# Design review: an antibody Fv against a Rathayibacter acyl carrier protein

The starting design was an antibody Fv that sat across a largely helical, acidic face of the acyl carrier protein from Rathayibacter.

Target sequence: MMTSATEIFSALVGRAGELLAEKGEAWATEDVPTIHTSLRDLRLDSMEQVELISDLEVQFRVEIDDHRMREARTVGDVCNAIAGETKNSDPVREDF

Starting design: VH: EVQLQQSGAELVKPGASVKLSCTASGFTSTGKIVHWVKQRPEKGLEWIGRILPRIGLTKYDPKFQDKATITADTSSNTAYLQLSSLTSEDTAVYYCAGNDAGDKDYWGQGTTLTVSS VL: DIQMTQSPASLSASVGETVTITCRASGNINKWLAWYQQKQGKSPQLLVYNANNLADGVPSRFSGSGSGTQYSLKINSLQPEDFGSYYCQHQGFSLTTFGGGTKLEIK

Computed backbone of the complex, before any changes:
Amino acid sequence: MMTSATEIFSALVGRAGELLAEKGEAWATEDVPTIHTSLRDLRLDSMEQVELISDLEVQFRVEIDDHRMREARTVGDVCNAIAGETKNSDPVREDF
Amino acid sequence: EVQLQQSGAELVKPGASVKLSCTASGFTSTGKIVHWVKQRPEKGLEWIGRILPRIGLTKYDPKFQDKATITADTSSNTAYLQLSSLTSEDTAVYYCAGNDAGDKDYWGQGTTLTVSS
Amino acid sequence: DIQMTQSPASLSASVGETVTITCRASGNINKWLAWYQQKQGKSPQLLVYNANNLADGVPSRFSGSGSGTQYSLKINSLQPEDFGSYYCQHQGFSLTTFGGGTKLEIK
């Protein structure tokens, strides 16, 4: 099955909103995240961010590369990291 | 291949506590999340809770919040389920399960707990 | 808490038949639903995740479908090895809930 960018984005924002709600918070209407939103602006602490990423990895059954995760700055960067781990059907032959 | 090996069967008295274990073997980069599941004889599956072993963060079903304590030791790739104040309602098989990247779950073989006076 | 209502509780069918097992969630679960098979005396095994994705190694005669609150597992051309119990599971991160199960008996 192909996982759409829309499904990944919706899951990320939905789960991040749930984590905020667990501590009694919510984004104002004008602050609802977009793909350009900085990860810092989600208002999750470092442990909550680990929880968010782990949850997404489990839900989408991917493992995000540590380098890509360290370089990620925006919601879009995380979404792209998840999308990029979609498996391609490539022959694994290195006969050259 | 990841395998989850659970501790052996337990026969315990009401009111006691027990600590069950679940050890991952094989490729050790797995285990981002470990679940514990209860199954009483001829009953369905009940989710107890889970742990993110890397950071020790737990979540529990409210029914088990005062019964179960889930911990993990990443140096030994082992997760634990401690059950307190045991009653006959705790007699069951307890499974651990883990999810990794890919399309496969890993389940332990189950530990039978019998609470009998 | 999301409750999962699974039906039927038991089912008898002949080899070669097609069967369908259903789960209803008490609220929208956005396809975060898995199906498990448990053969007698064995641990559960994942069949379907995210409502309609077959797990690795699962025969194509199994399929999942549904959205919102209504989900189904379909088994085409039932085989003798399909005997056992089946469970749906809402895979919410904070709360995870199994359905009551369906015991499938092969005639």

All structures and binding outcomes here are computational estimates, and none has been measured. Numbering is sequential along each chain, not by an antibody scheme. Binder residues are labelled heavy or light, and the rest belong to the target.

The heavy chain supplied the salt bridges: heavy K32 to target E57, heavy R50 to E51, heavy K59 to E22 and E51, and heavy D105 to R61. Heavy I33 and heavy I55 covered the nonpolar target residues V58, M47 and V50. Alongside them, the light chain lay against target R15, D55 and Q59 through R61. Each trial was made from, and compared with, the best design so far, called the parent sequence.

## 1. Light K31N

Light K31, in CDR-L1, had no lasting contact with the target. Changing it to asparagine was predicted to leave binding about the same, and the parent sequence stayed. The asparagine found no partner either, which probably explains why the charge mattered little here.

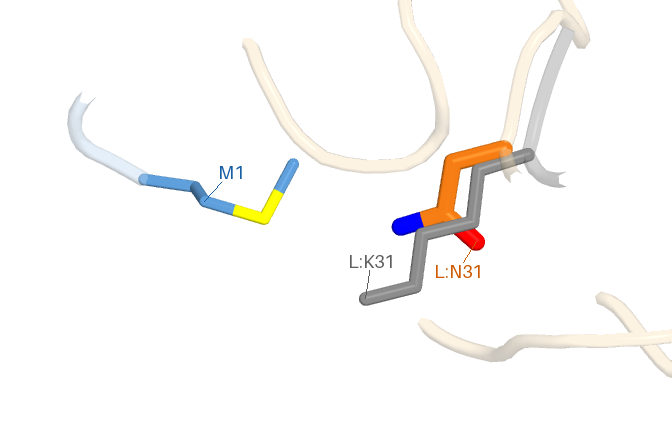
Light K31N is shown with the old side chain in gray, the new one in orange and target M1 in blue. Only one of the repeated predictions is pictured each time, with dashes for its possible hydrogen bonds; some don't hold up in repeat predictions, and the text doesn't count them.

## 2. Light N53L

Leucine replaced light N53, a CDR-L2 residue resting against target M1. Predicted binding was essentially unchanged, so the substitution was not kept. The leucine only grazed target D90 and V92, apparently finding little surface to bury.

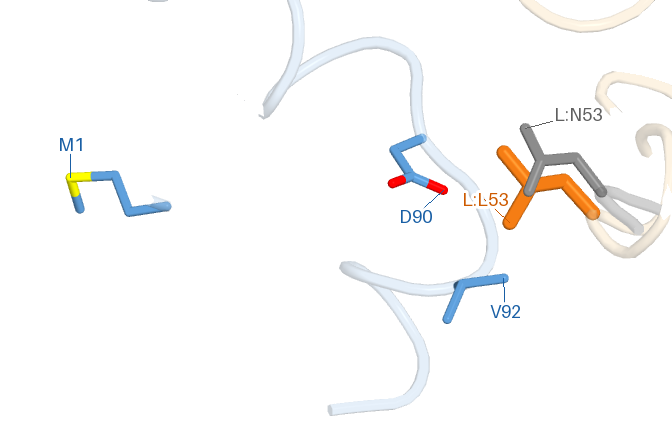
Light N53L is shown with target M1, D90 and V92.

## 3. Heavy A101Q

Heavy A101 in CDR-H3, which lay against target V62 and E63, became glutamine. The variant was predicted to bind about as tightly as the parent sequence and was set aside. Glutamine merely brushed R61 and E63, and heavy R50 lost its salt bridge to E51. The extra length seemed to offer nothing.

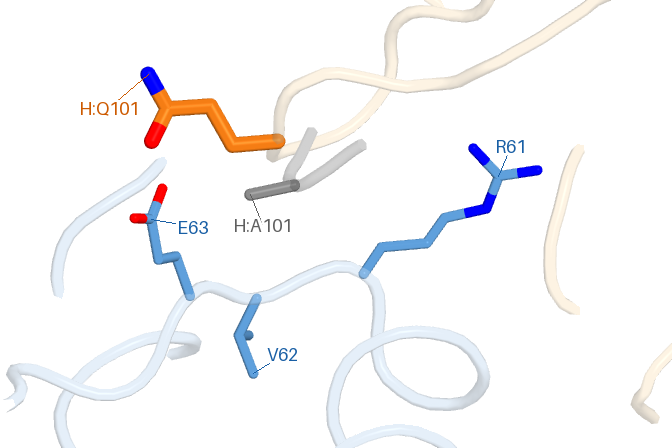
Heavy A101Q is shown with target R61, V62 and E63.

## 4. Light F93N

In CDR-L3, light F93 leaned on target R15 and D55. Substituting asparagine was predicted to strengthen binding greatly, and this variant became the parent sequence.

The asparagine hydrogen-bonded to both R15 and D55 and also met L19 and E51. Light W32 left F60 and settled against R15 and D55. An amide can both donate and accept hydrogen bonds, so it probably suited this charged patch better than a bulky ring did, and its smaller size may have let its neighbor approach.

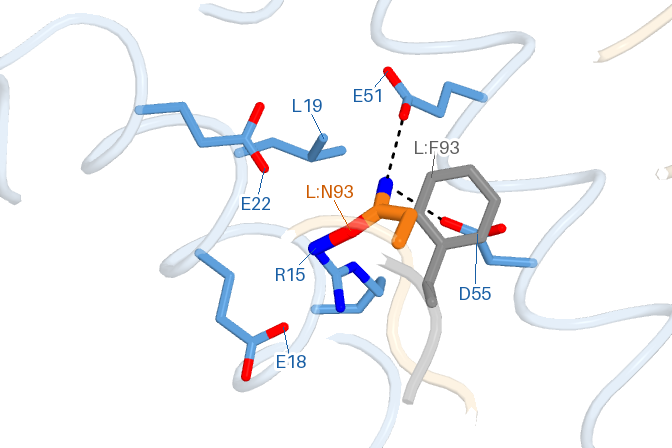
Light F93N is shown among target R15, L19, E51 and D55.

## 5. Light W32F

Light W32 of CDR-L1, now touching target R15, D55 and Q59, was changed to phenylalanine. This was predicted to weaken binding, so tryptophan stayed. The smaller ring kept Q59 but traded R15 and D55 for A11 and F60, while hydrogen bonds from light N30 to Q59 and light N50 to E7 disappeared. Losing touch with R15 may have been part of the cost.

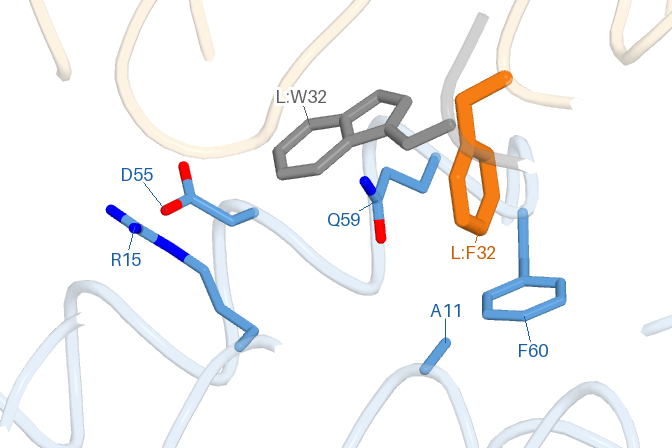
Light W32F is shown with target A11, R15, D55, Q59 and F60.

## 6. Heavy D100S

Serine replaced heavy D100, which skimmed target V58 and R61 from CDR-H3. The variant was predicted to bind more weakly and was dropped. Serine made only glancing contact with E63. Hydrogen bonds were both gained and lost elsewhere, so the contacts gave no clear explanation.

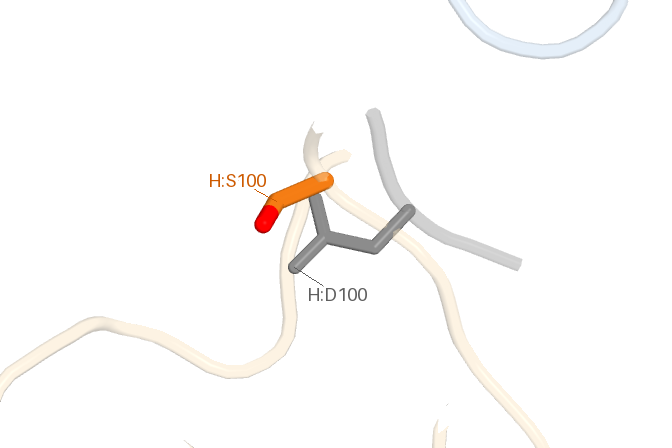
Heavy D100S is shown with no target residue near enough to draw.

## 7. Light N52Y/N93S/S94D

Light N52 had no stable partner, light N93 hydrogen-bonded to target R15 and D55, and light S94 hydrogen-bonded to E22. Together, the substitutions were predicted to weaken binding sharply and were rejected. No reliable bound arrangement emerged. Aspartate may have repelled E22, and serine may have been too short to replace the amide, but their effects could not be separated.

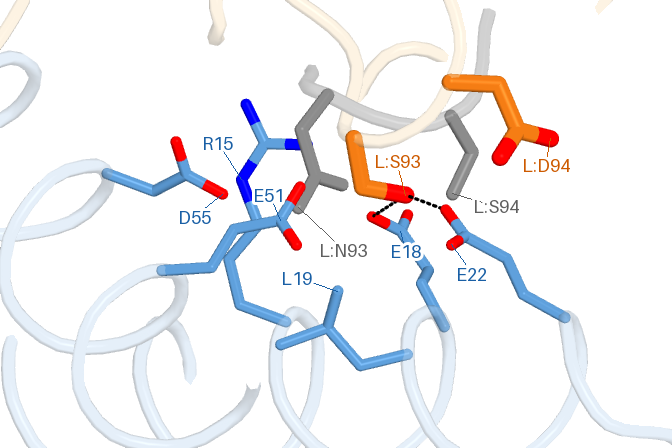
Light N93S/S94D is shown with target R15, E22, D55 and their neighbors.

## 8. Light L54K/N93V

This trial changed light L54, which only brushed target M1, and light N93, the partner of R15 and D55. The pair was predicted to strengthen binding, and both substitutions entered the parent sequence.

The lysine made no persistent contact. Valine gave up the hydrogen bonds and nestled against R15, E18, L19 and E22 along one target helix, while heavy I33 gained S54 and light W32 gained A11. A compact, branched side chain plausibly fitted L19 and the nonpolar stems of its charged neighbors, though valine was not tested alone.

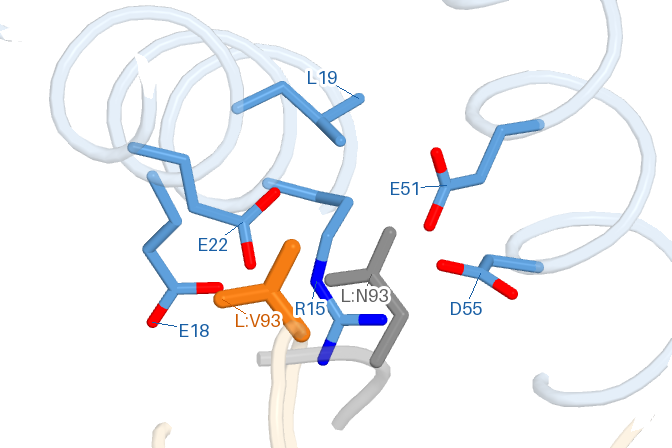
Light N93V is shown with target R15, E18, L19, E22, E51 and D55.

## 9. Light N53L/S94I

Light N53 hydrogen-bonded to target T3, and light S94 to E22. With both made hydrophobic, the Fv was predicted to bind much more weakly, and neither change was kept. Leucine rested on M1, isoleucine found no steady partner, and light N50 lost E7 and F60. The missing hydrogen bonds were a likely cause. Light N53L had been neutral alone, which casts suspicion on light S94I, but that was in a different parent sequence.

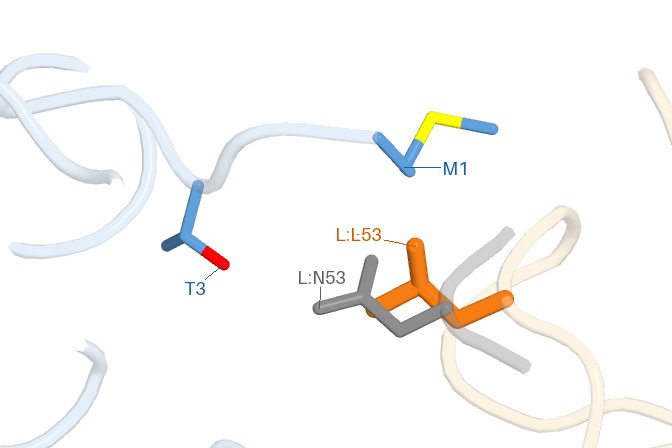
Light N53L is shown beside target M1 and T3.

## 10. Heavy I33N/R50L/G102Y

Heavy I33 covered target S54 and V58, heavy R50 formed salt bridges with E51 and D55, and heavy G102 bonded backbone to backbone with R61. Replacing all three was predicted to weaken binding severely, and the parent sequence stood. The complex could not be modelled with confidence. Lost nonpolar contact, lost charge pairing and crowding by tyrosine could each have contributed.

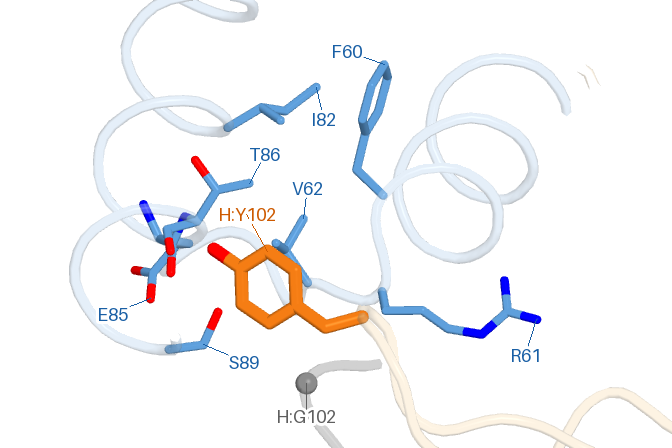
Heavy G102Y is shown near target F60, R61, V62 and I82, with the variant laid onto the earlier design's pose.

## 11. Heavy N99D and light G92R

Heavy N99 sat against target V58, while light G92 just reached R15. Much weaker binding was predicted for the double substitution, which was discarded. The Fv had no dependable placement, so any reason is tentative: one change put an acid beside a nonpolar valine, and the other put a large positive side chain near an arginine.

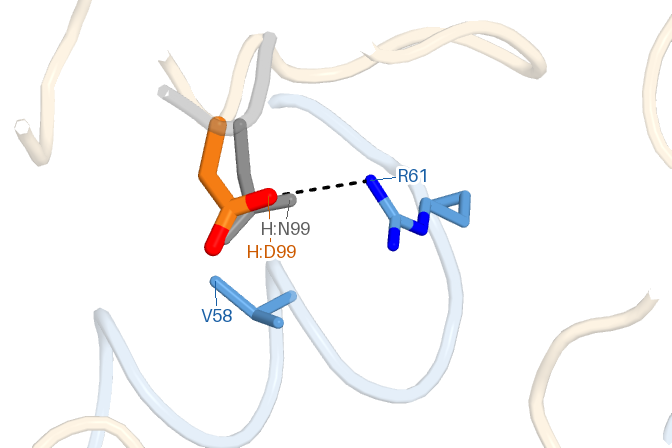
Heavy N99D is shown with target V58 and R61.

## 12. Light K54P/V93M

Light K54 had no regular target contact, whereas light V93 lay along R15, E18, L19 and E22. The variant was predicted to bind far more weakly and was not adopted. Methionine left E22 and extended to E51 and D55, proline found no partner, and light K31 lost its bonds to E7 and Q59. Methionine may have been too long for the site, or proline may have distorted CDR-L2.

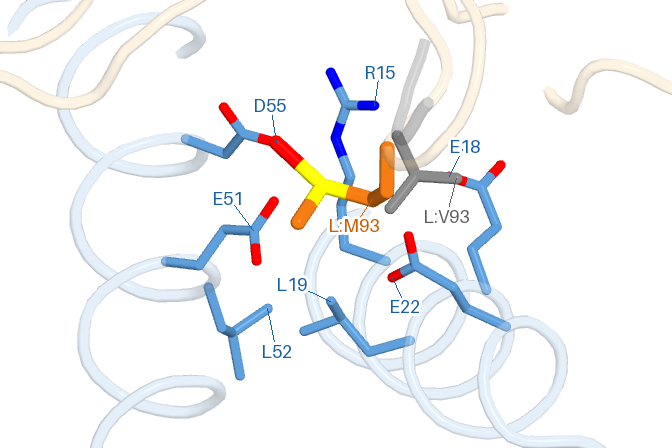
Light V93M is shown among target R15, E18, L19, E22, E51 and D55.

## 13. Heavy L52S and light N50E

Heavy L52 pressed against target E51. Light N50 hydrogen-bonded to E7 and Q59 and touched F60. Changing both was predicted to weaken binding greatly, leaving the parent sequence in place. The Fv adopted a different pose, with the serine disengaged and the glutamate bonded to the backbone of target S46. Repulsion from E7, along with the loss of leucine's bulk, may have disfavored the original arrangement.

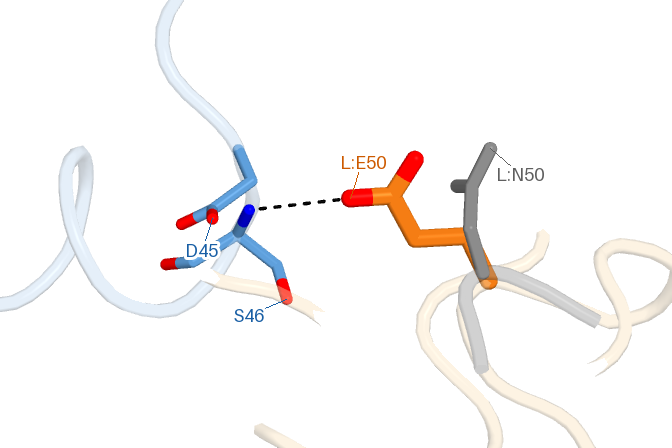
Light N50E is shown with target D45 and S46, with the old binder laid onto the new pose.

## 14. Heavy G31I/N99L/D100S

Of these three residues, only heavy N99 consistently touched the target, at V58. The combination was predicted to bind more tightly and became the parent sequence.

Leucine stayed on V58, serine formed a hydrogen bond with R61 involving the backbone, and isoleucine had no steady contact. Heavy K32 gained V58 and a salt bridge to E63, and heavy A101 reached E57. Leucine probably matched V58 better than an amide had, although no single change can take the credit. Heavy D100S had been unfavorable alone, so its effect either depended on context or was outweighed here.

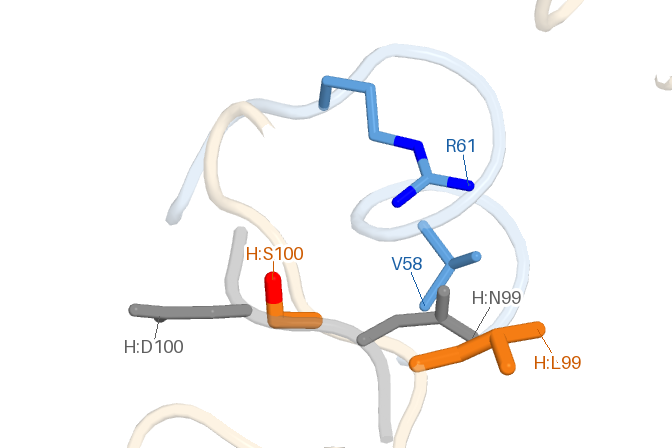
Heavy N99L/D100S is shown with target V58 and R61.

## 15. Heavy I55H/L99E/A101I

Heavy I55 covered target M47 and V50, and heavy L99 met V58. Heavy A101 fitted against E57, V62 and E63, with a main-chain hydrogen bond to V62. The substitutions were predicted to weaken binding substantially and were dropped.

Histidine retained only V50, glutamate remained on V58, and isoleucine added R61 but lost the bond to V62. Placing polar groups on nonpolar patches probably hurt, and the branched isoleucine may have held the backbones apart.

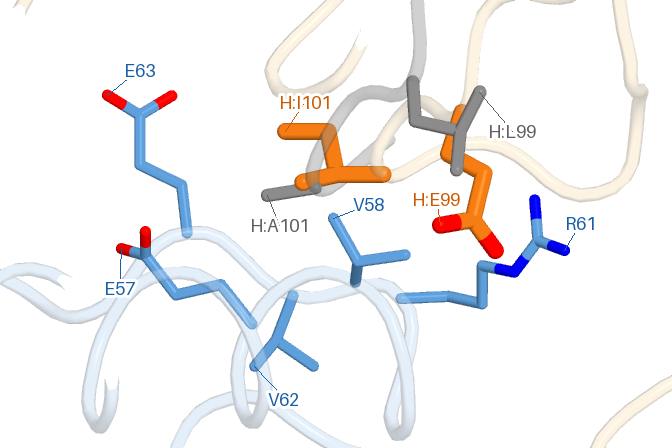
Heavy L99E/A101I is shown with target E57, V58, R61, V62 and E63.

## 16. Heavy A101L/D105S and light N50Q

This trial altered heavy A101 at target V62, heavy D105 in its salt bridge with R61, and light N50 at E7 and Q59. The result was predicted to bind far more weakly and was not carried forward. No trustworthy pose was obtained. Serine could not have kept the salt bridge, and the two longer side chains may have disturbed close-fitting hydrogen bonds.

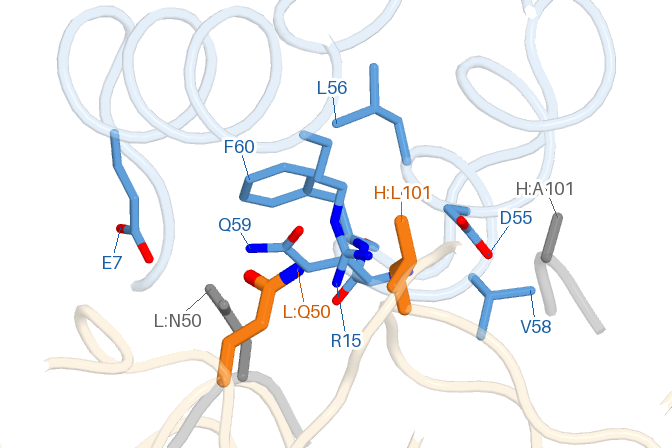
Heavy A101L and light N50Q are shown with target E7, V58, Q59 and F60, with the variant laid onto the earlier design's pose.

## 17. Heavy G102L and light S94D

Heavy G102 now only grazed target R61, and light S94 still hydrogen-bonded to E22. These substitutions were predicted to weaken binding, so the parent sequence was retained. Leucine made faint contact with R61 and K87, aspartate sat close to the similarly charged E22, and light W32 left G14 and E18. Exchanging a hydrogen bond for repulsion was a plausible cause, though it was not isolated.

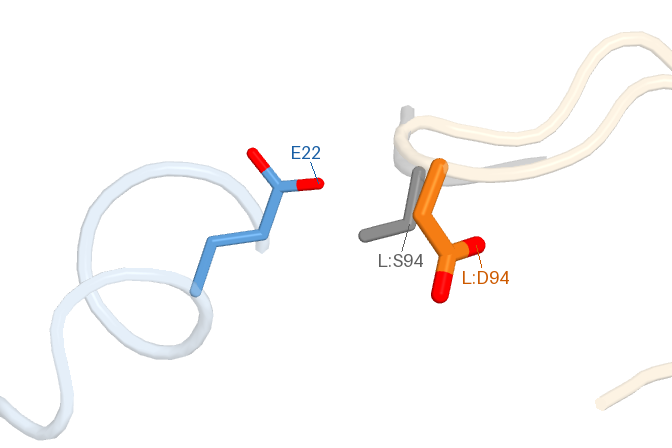
Light S94D is shown beside target E22.

## 18. Heavy I33F/L57I and light W32N

Heavy I33 touched target V58, heavy L57 touched E51, and light W32 spanned G14, R15 and E18. Predicted binding stayed about level, and the variant was not adopted. Phenylalanine spread over S54, D55 and V58, isoleucine moved to M47, and asparagine hydrogen-bonded to R15 while touching Q59. These gains may have offset the loss of tryptophan's broad surface.

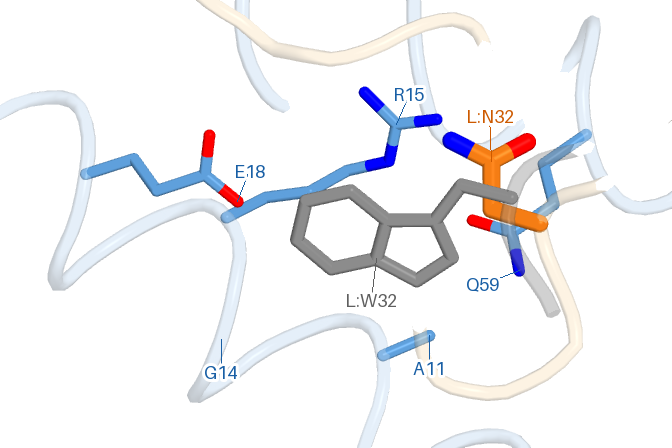
Light W32N is shown with target A11, G14, R15, E18 and Q59.

## The best design and what the target favors

The best design came from trial 14 and was predicted to bind far more tightly than the starting Fv. It carried heavy G31I/N99L/D100S and light L54K/F93V.

Final design: VH: EVQLQQSGAELVKPGASVKLSCTASGFTSTIKIVHWVKQRPEKGLEWIGRILPRIGLTKYDPKFQDKATITADTSSNTAYLQLSSLTSEDTAVYYCAGLSAGDKDYWGQGTTLTVSS VL: DIQMTQSPASLSASVGETVTITCRASGNINKWLAWYQQKQGKSPQLLVYNANNKADGVPSRFSGSGSGTQYSLKINSLQPEDFGSYYCQHQGVSLTTFGGGTKLEIK

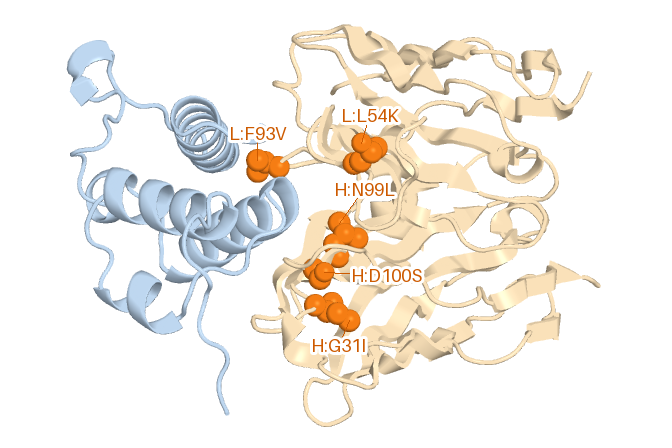
The whole final complex is shown with the target in pale blue, the binder in pale orange and the side chains that differ from the start as orange spheres.

The predictions favored positive side chains facing the target's acids: heavy K32 at E57 and E63, heavy R50 at E51 and D55, heavy K59 at E22 and E51, and light K31 at E7. Target R61 took an acid, heavy D105, supported by light Y49. Nonpolar residues suited heavy 33 and 99 over V58 and heavy 55 over M47 and V50, while a small heavy A101 allowed backbone pairing with V62.

The clearest preference was at light 93, where compact asparagine or valine was favored beside target R15 and L19. The modelled interface also relied on short, neutral hydrogen-bonding residues at light 50, for E7 and Q59, and light 94, for E22. At light 32, tryptophan was preferred to phenylalanine, and asparagine, which kept contact with R15, was tolerated in combination.

The predictions argued against acids at light 50, light 94 and heavy 99, bulk at light 92, light 93 and heavy 102, and removing the salt bridges of heavy R50 or heavy D105. Most of these cautions came from combined substitutions, so they are less certain for any one position.